Point mutations in a minibinder against a bacterial DUF1330 protein

The target is a bacterial DUF1330 domain-containing protein. Its binding site spans strand residues, the adjoining loops and part of a helix, and mixes charged side chains with nonpolar ones. The binder is a minibinder of 86 residues.

Target sequence: MSAYVIFDVEIFDLTRYQEFMTGVKPALEAAGGKYLARAGEHRVYEGDWEPRRIVILEFPDIAAFESFYNGPIYQGLKSIRDECSRARLVAVQGL

Starting binder sequence: GRVRRTRLARRIVQLSPAETANVTGERVVDLETGAVRYELNLRLVNPERGLVYLATVDGPIPDEAVFNRLVDRYLPVLVAEFRDLQ

This is the structural model for those sequences.
Amino acid sequence: MSAYVIFDVEIFDLTRYQEFMTGVKPALEAAGGKYLARAGEHRVYEGDWEPRRIVILEFPDIAAFESFYNGPIYQGLKSIRDECSRARLVAVQGL
Amino acid sequence: GRVRRTRLARRIVQLSPAETANVTGERVVDLETGAVRYELNLRLVNPERGLVYLATVDGPIPDEAVFNRLVDRYLPVLVAEFRDLQ
Repeated sequence: MSAYVIFDVEIFDLTRYQEFMTGVKPALEAAGGKYLARAGEHRVYEGDWEPRRIVILEFPDIAAFESFYNGPIYQGLKSIRDECSRARLVAVQGL
Repeated sequence: GRVRRTRLARRIVQLSPAETANVTGERVVDLETGAVRYELNLRLVNPERGLVYLATVDGPIPDEAVFNRLVDRYLPVLVAEFRDLQ
């Protein structure tokens, strides 16, 4: 049963952030992840929040995502991302 | 939060026959606290493929010259990613 990852990021330096984006796409795909939404237009219907850039991913399961997330490739890329952005990221078990 | 958005500048760029970028710089004021931030909003569209791609970059935009420099710096980056999606 699939796991879904919801990612919302505020970017402060898009040039630096692009280094993260270039590296992360092939890494997440190699880990079995795929994009379901990638920075598409969004609208807030309820709640007091302002998302900036929303990405939704699907992984085969939470364990696959956690292996990727905790691995050295992603953690190196996250170091870059953390220098130029602030993110909220949550994984959720699908049905 | 309730905010007041004021558009400071806008550029529309025809990237190709099917692709357009609409870039705005906005000043955003939190109406409860009076806090001010600035957003560069880049919206890339290919209607033939039904694609919309957004980036919002926070950071100061004191005038139109800074807006134009940020567009020149960031638009090529975003175009490259947008084309990778297609």

All structures and binding outcomes here are predictions, with no experimental measurements behind them.

In the starting model, the binder's fourth strand makes backbone hydrogen bonds to target Ala39 and Ile11, while its helix lies against target Leu14, Gln18, Met21 and Arg38. Each variant is compared with the parent sequence, meaning the best design at that point. All mutations are in the binder.

In a word, the predicted outcome of R73F is worse. In the parent, Arg73 on the binder helix forms a salt bridge with target Asp13 and a hydrogen bond to target Thr15. Phenylalanine can make neither, and the variant has no reliable bound model. A polar side chain probably suits this part of the site better than an aromatic ring.

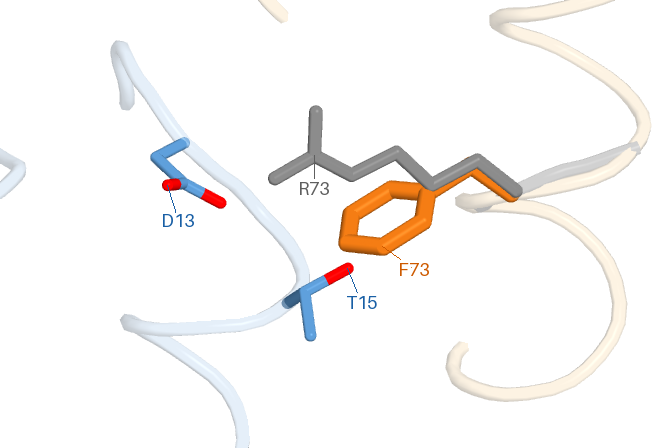
R73F overlaid on the parent pose, with the old side chain in gray, the new one in orange and target Asp13 and Thr15 in blue. These views use one predicted model apiece and draw its polar contacts as dashes; the text counts only contacts that most of the models share.

With E81R, the modelled complex seems far more loosely bound. Binder Glu81, also on the helix, rests against target Met21 and forms salt bridges with target Arg38 and Arg53. The variant cannot be placed with confidence, but reversing the charge would plausibly turn attraction to these arginines into repulsion.

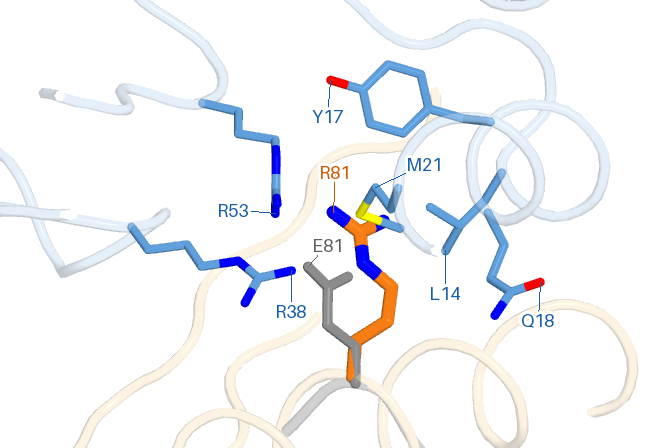
E81R overlaid on the parent pose, among target residues including Met21, Arg38 and Arg53.

The Y53W mutant shows diminished predicted binding. On the fourth strand, binder Tyr53 lies against target Arg38 and Ala39 and hydrogen bonds to target Arg53. Tryptophan is larger and lacks the hydroxyl, so it may fit this space poorly, although no dependable pose is available to confirm that.

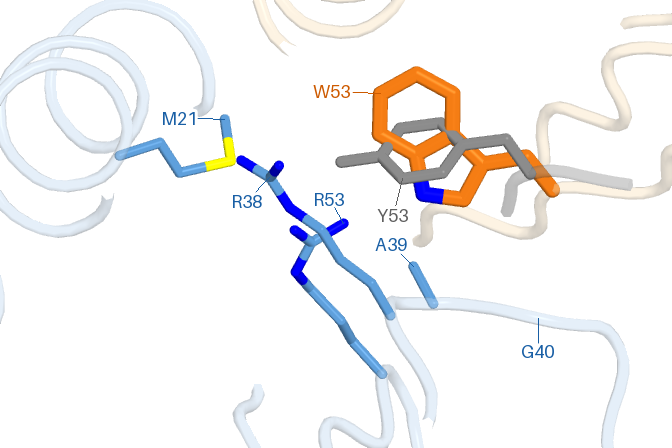
Y53W overlaid on the parent pose, near target Arg38, Ala39 and Arg53.

Once D84Y is introduced, the design is expected to be a weaker binder. Asp84 on the binder helix pairs with target Lys25 in the parent, whereas the variant's placement is uncertain. The mutation both removes a charge and adds a bulky ring, and this comparison alone cannot separate those effects.

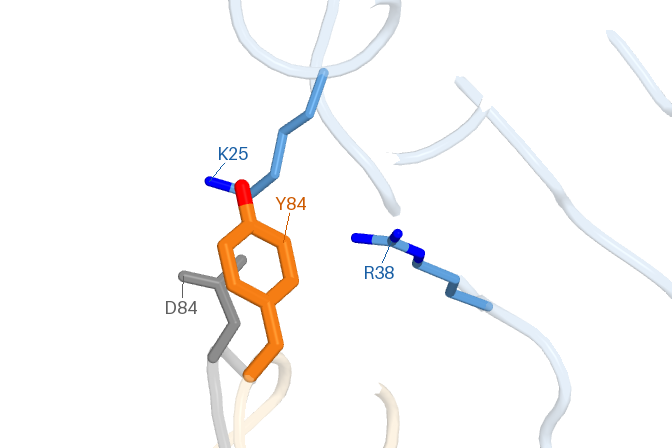
D84Y with target Lys25 and Arg38.

The computed verdict on D58T is far better. Binder Asp58, on the fourth strand, forms a salt bridge with target Arg52 but also sits close to the negative charge of target Glu10. Thr58 gives up the salt bridge and instead touches and hydrogen bonds to Glu10, while keeping the backbone bond to target Ile11 and the contact with target Phe12. Replacing repulsion with a hydrogen bond likely explains the gain. Elsewhere, binder Asp84 gains a salt bridge with target Arg38, and binder Arg73 loses its bridge to target Asp13. D58T is carried forward into the parent sequence.

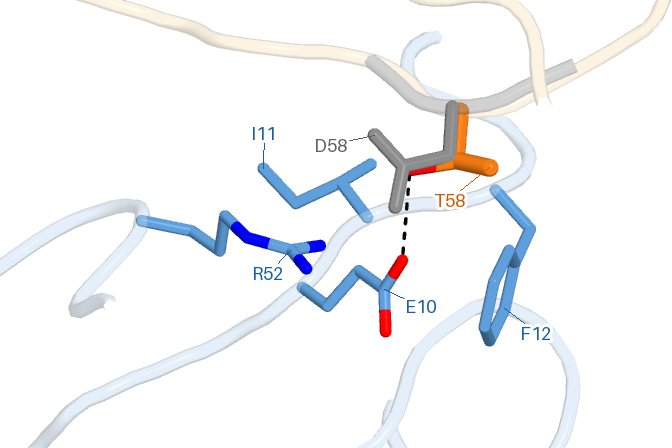
D58T with target Glu10, Ile11, Phe12 and Arg52.

With R37H, the complex seems more loosely bound in the prediction. Arg37, on the binder's third strand, pairs with target Glu50 while lying near the like charge of target Arg52. His37 only grazes Arg52. Losing the salt bridge appears to outweigh any relief of repulsion, even though binder Arg73 regains its polar contacts with target Asp13 and Thr15.

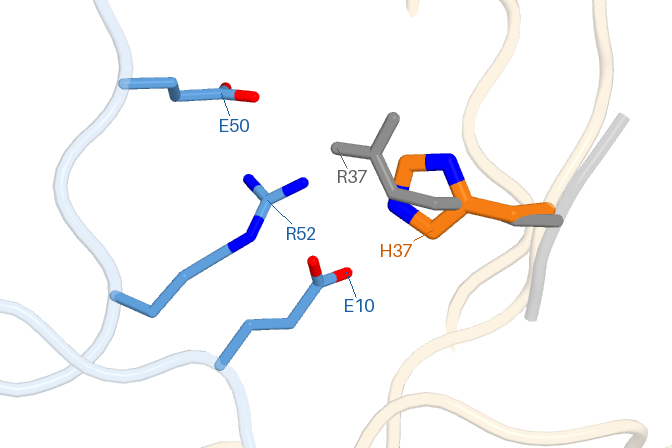
R37H with target Glu10, Glu50 and Arg52.

For the E81Y mutant, computed binding is greatly diminished. Tyrosine cannot reproduce the salt bridges from binder Glu81 to target Arg38 and Arg53, and no trustworthy complex emerges. Since a neutral aromatic and a positive residue both fare badly here, the negative charge itself is probably important.

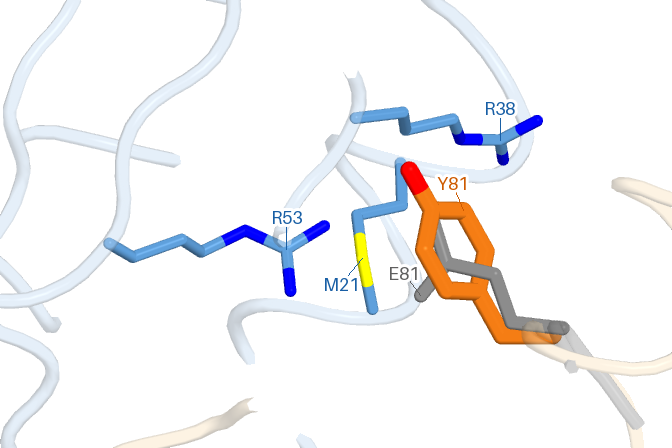
E81Y overlaid on the parent pose, with target Met21, Arg38 and Arg53.

Once D84Q is introduced, the binder is predicted to be neither appreciably tighter nor weaker. Binder Asp84 bridges to target Arg38 in the current parent, whereas Gln84 has no lasting target contact. Contacts appear between the backbone of binder Leu54 and target Arg53, and between binder Val77 and target Leu14. The charge thus seems dispensable, which suggests that D84Y suffers from its ring, though that variant has a different parent. Asp84 is retained.

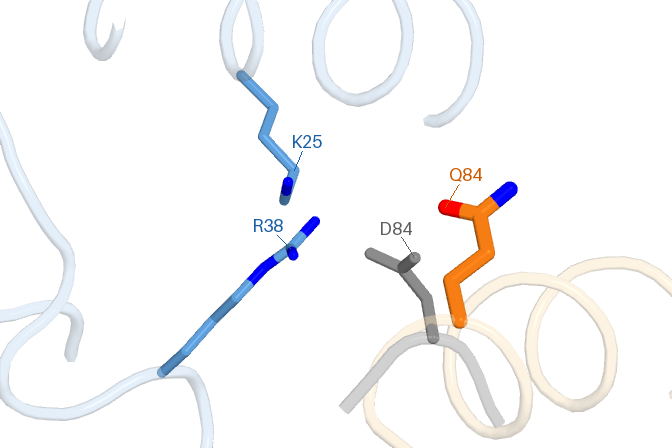
D84Q with target Lys25 and Arg38.

Summed up in a word, the prediction for V52L is worse. Binder Val52, on the fourth strand, rests against target Glu41, but Leu52 makes no persistent contact. Along the same strand, binder Leu54 loses its packing with target Gly40 and Glu41, and binder Val57 with target Ile11, although binder Val77 gains contact with target Leu14. The compact, beta-branched valine may help seat the strand as a whole.

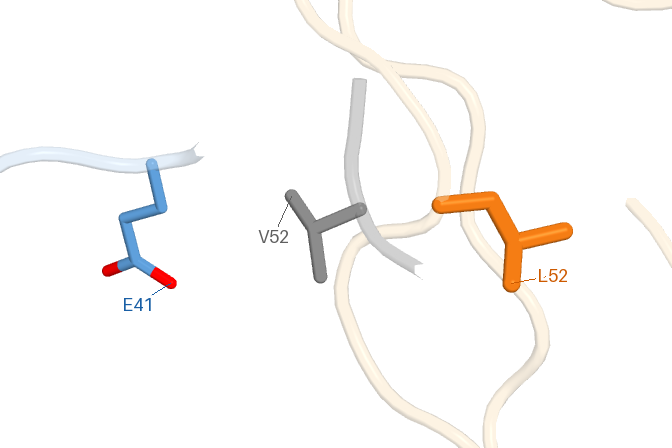
V52L with target Glu41.

With L54A, the computed complex appears much more loosely bound. Binder Leu54 makes a backbone hydrogen bond with target Ala39 and covers target Gly40 and Glu41. Ala54 keeps the hydrogen bond but loses the packing. Backbone pairing alone therefore seems insufficient, and the position probably needs a side chain long enough to reach this target loop.

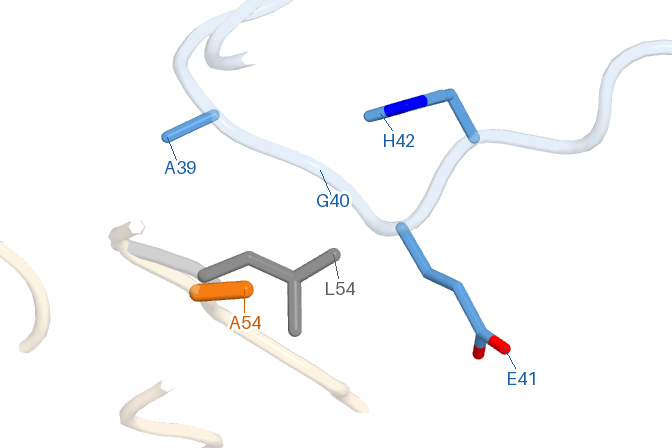
L54A with target Ala39, Gly40, Glu41 and His42.

In the R73P mutant, predicted binding is reduced. Binder Arg73 only brushes target Thr15 in this parent, and Pro73 has no stable contact, so the direct change explains little. Proline lacks a backbone amide hydrogen and may distort the binder helix. Consistent with a wider shift, binder Tyr74 gains a hydrogen bond to the backbone of target Leu14, and binder Tyr53 loses contact with target Arg38.

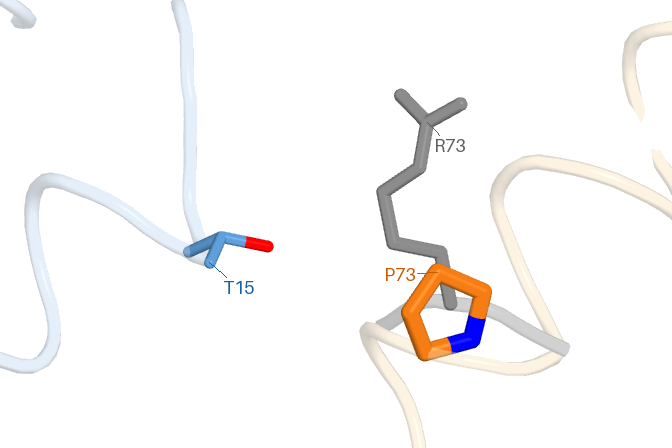
R73P with target Thr15.

Once V57K is introduced, the design becomes a far weaker binder in the prediction. Binder Val57, on the fourth strand, sits against a nonpolar patch formed by target Ile11, Phe12 and Leu14. The variant yields no reliable pose, plausibly because a long, charged lysine is costly to bury there.

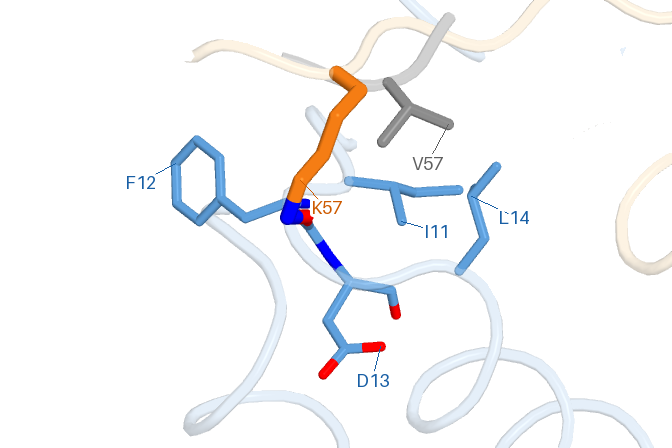
V57K with target Ile11, Phe12, Asp13 and Leu14.

The modelled result for V57L is, in short, far worse. Binder Leu57 still touches target Ile11 and Leu14 but loses valine's contact with target Phe12, and an added contact between binder Val77 and target Leu14 does not compensate. Taken with V57K, this suggests that nonpolar character is not enough and that the patch favors valine's short, beta-branched shape.

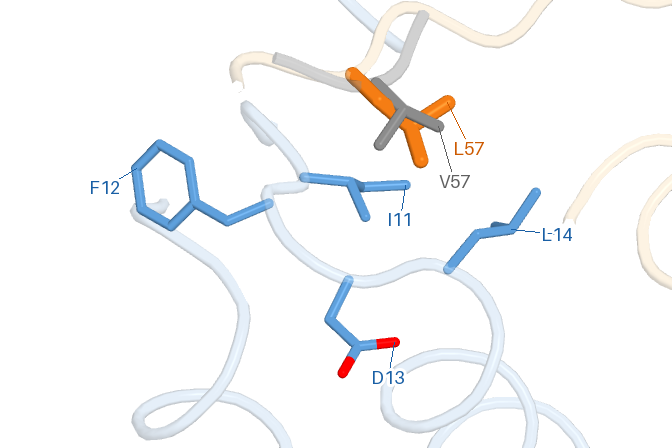
V57L with target Ile11, Phe12, Asp13 and Leu14.

With A55T, the predicted complex seems more tightly bound. Binder Ala55, midway along the fourth strand, has no consistent target contact, whereas Thr55 lies against target Arg53 and hydrogen bonds to it. New backbone hydrogen bonds join binder Val52 to target Glu41 and binder Thr56 to target Arg52, and binder Leu54 trades contact with target Gly40 for His42. On the helix, binder Glu81 loses contact with target Met21, and binder Asp84 its bridge to target Arg38. The new polar contact and fuller strand pairing apparently outweigh these losses. A55T joins D58T in the parent sequence.

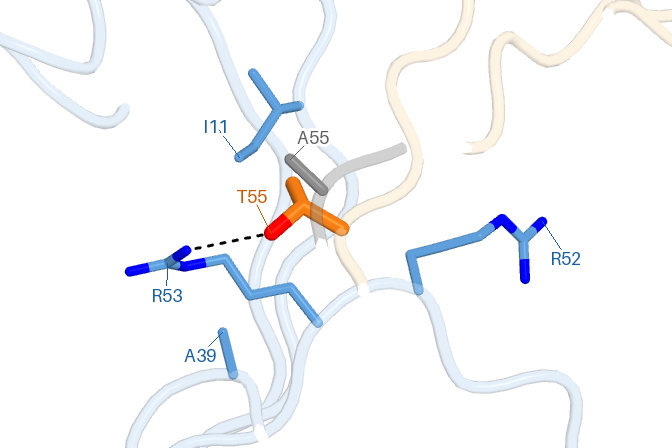
A55T with target Ile11, Ala39, Arg52 and Arg53.

For the L78A mutant, computed binding is essentially preserved. Leu78 on the binder helix leans against target Leu14, which Ala78 scarcely reaches. The backbone bond from binder Thr56 to target Arg52 is lost, but binder Val3, Glu81 and Asp84 gain contacts with target Glu50, Met21 and Arg38, respectively. Either the leucine contributes little or these shifts offset its removal. The parent keeps Leu78.

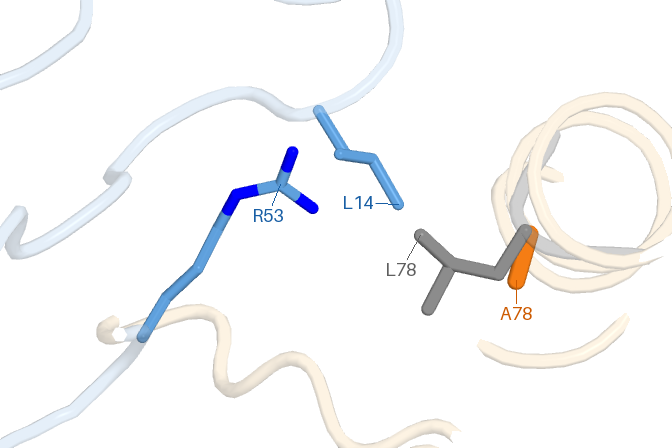
L78A with target Leu14 and Arg53.

Once T55V is introduced, the design is expected to be a much weaker binder. Valine resembles threonine in size and branching but has a methyl in place of the hydroxyl. Binder Val55 loses the hydrogen bond to target Arg53 and only skims that residue and target Ile11 and Ala39. The backbone bonds gained with A55T also disappear, as does the contact between binder Leu54 and target His42. Since alanine and valine both rank below threonine, the hydroxyl is the likely source of its advantage.

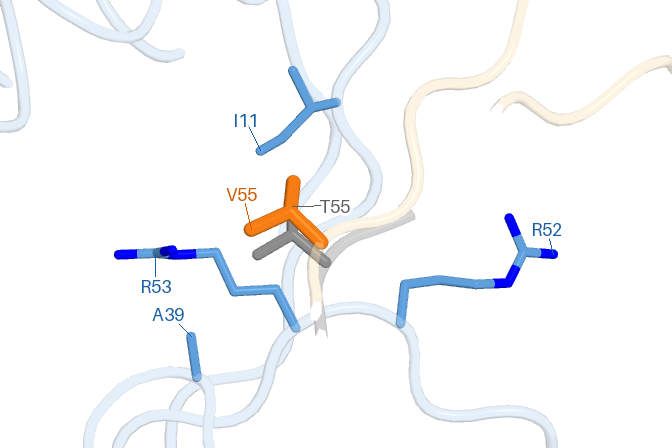
T55V with target Ile11, Ala39, Arg52 and Arg53.

The best design overall carries A55T and D58T. It is predicted to bind far better than the starting design, and its interface is modelled with confidence.

Final binder sequence: GRVRRTRLARRIVQLSPAETANVTGERVVDLETGAVRYELNLRLVNPERGLVYLTTVTGPIPDEAVFNRLVDRYLPVLVAEFRDLQ

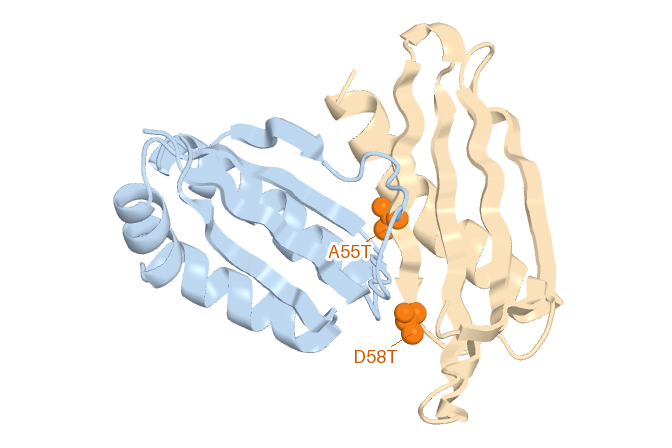
The final complex, with the target in pale blue, the binder in pale orange and the side chains introduced by A55T and D58T as orange spheres.

The predictions favor a binder whose fourth strand pairs with the target backbone and presents closely fitted side chains. On that strand, they favor threonine at positions 55 and 58, for hydrogen bonds to target Arg53 and Glu10, and valine at 57 against target Ile11, Phe12 and Leu14. Binder Val52, Tyr53 and Leu54 cover the target stretch from Arg38 to His42. On the binder helix, Glu81 supplies a negative charge facing target Arg38 and Arg53. Arginine is also preferred to the replacements tried at binder positions 37 and 73, although the final contacts do not show why, while position 78 tolerates alanine and position 84 glutamine.

The predictions disfavor an acidic binder residue beside target Glu10, loss of the hydroxyl at position 55 or the charge at 81, and shortening of Leu54. They also weigh against proline at 73, aromatic rings at 73 and 84, and the larger side chains tried at 52, 53 and 57, where even a conservative substitution lowers modelled binding.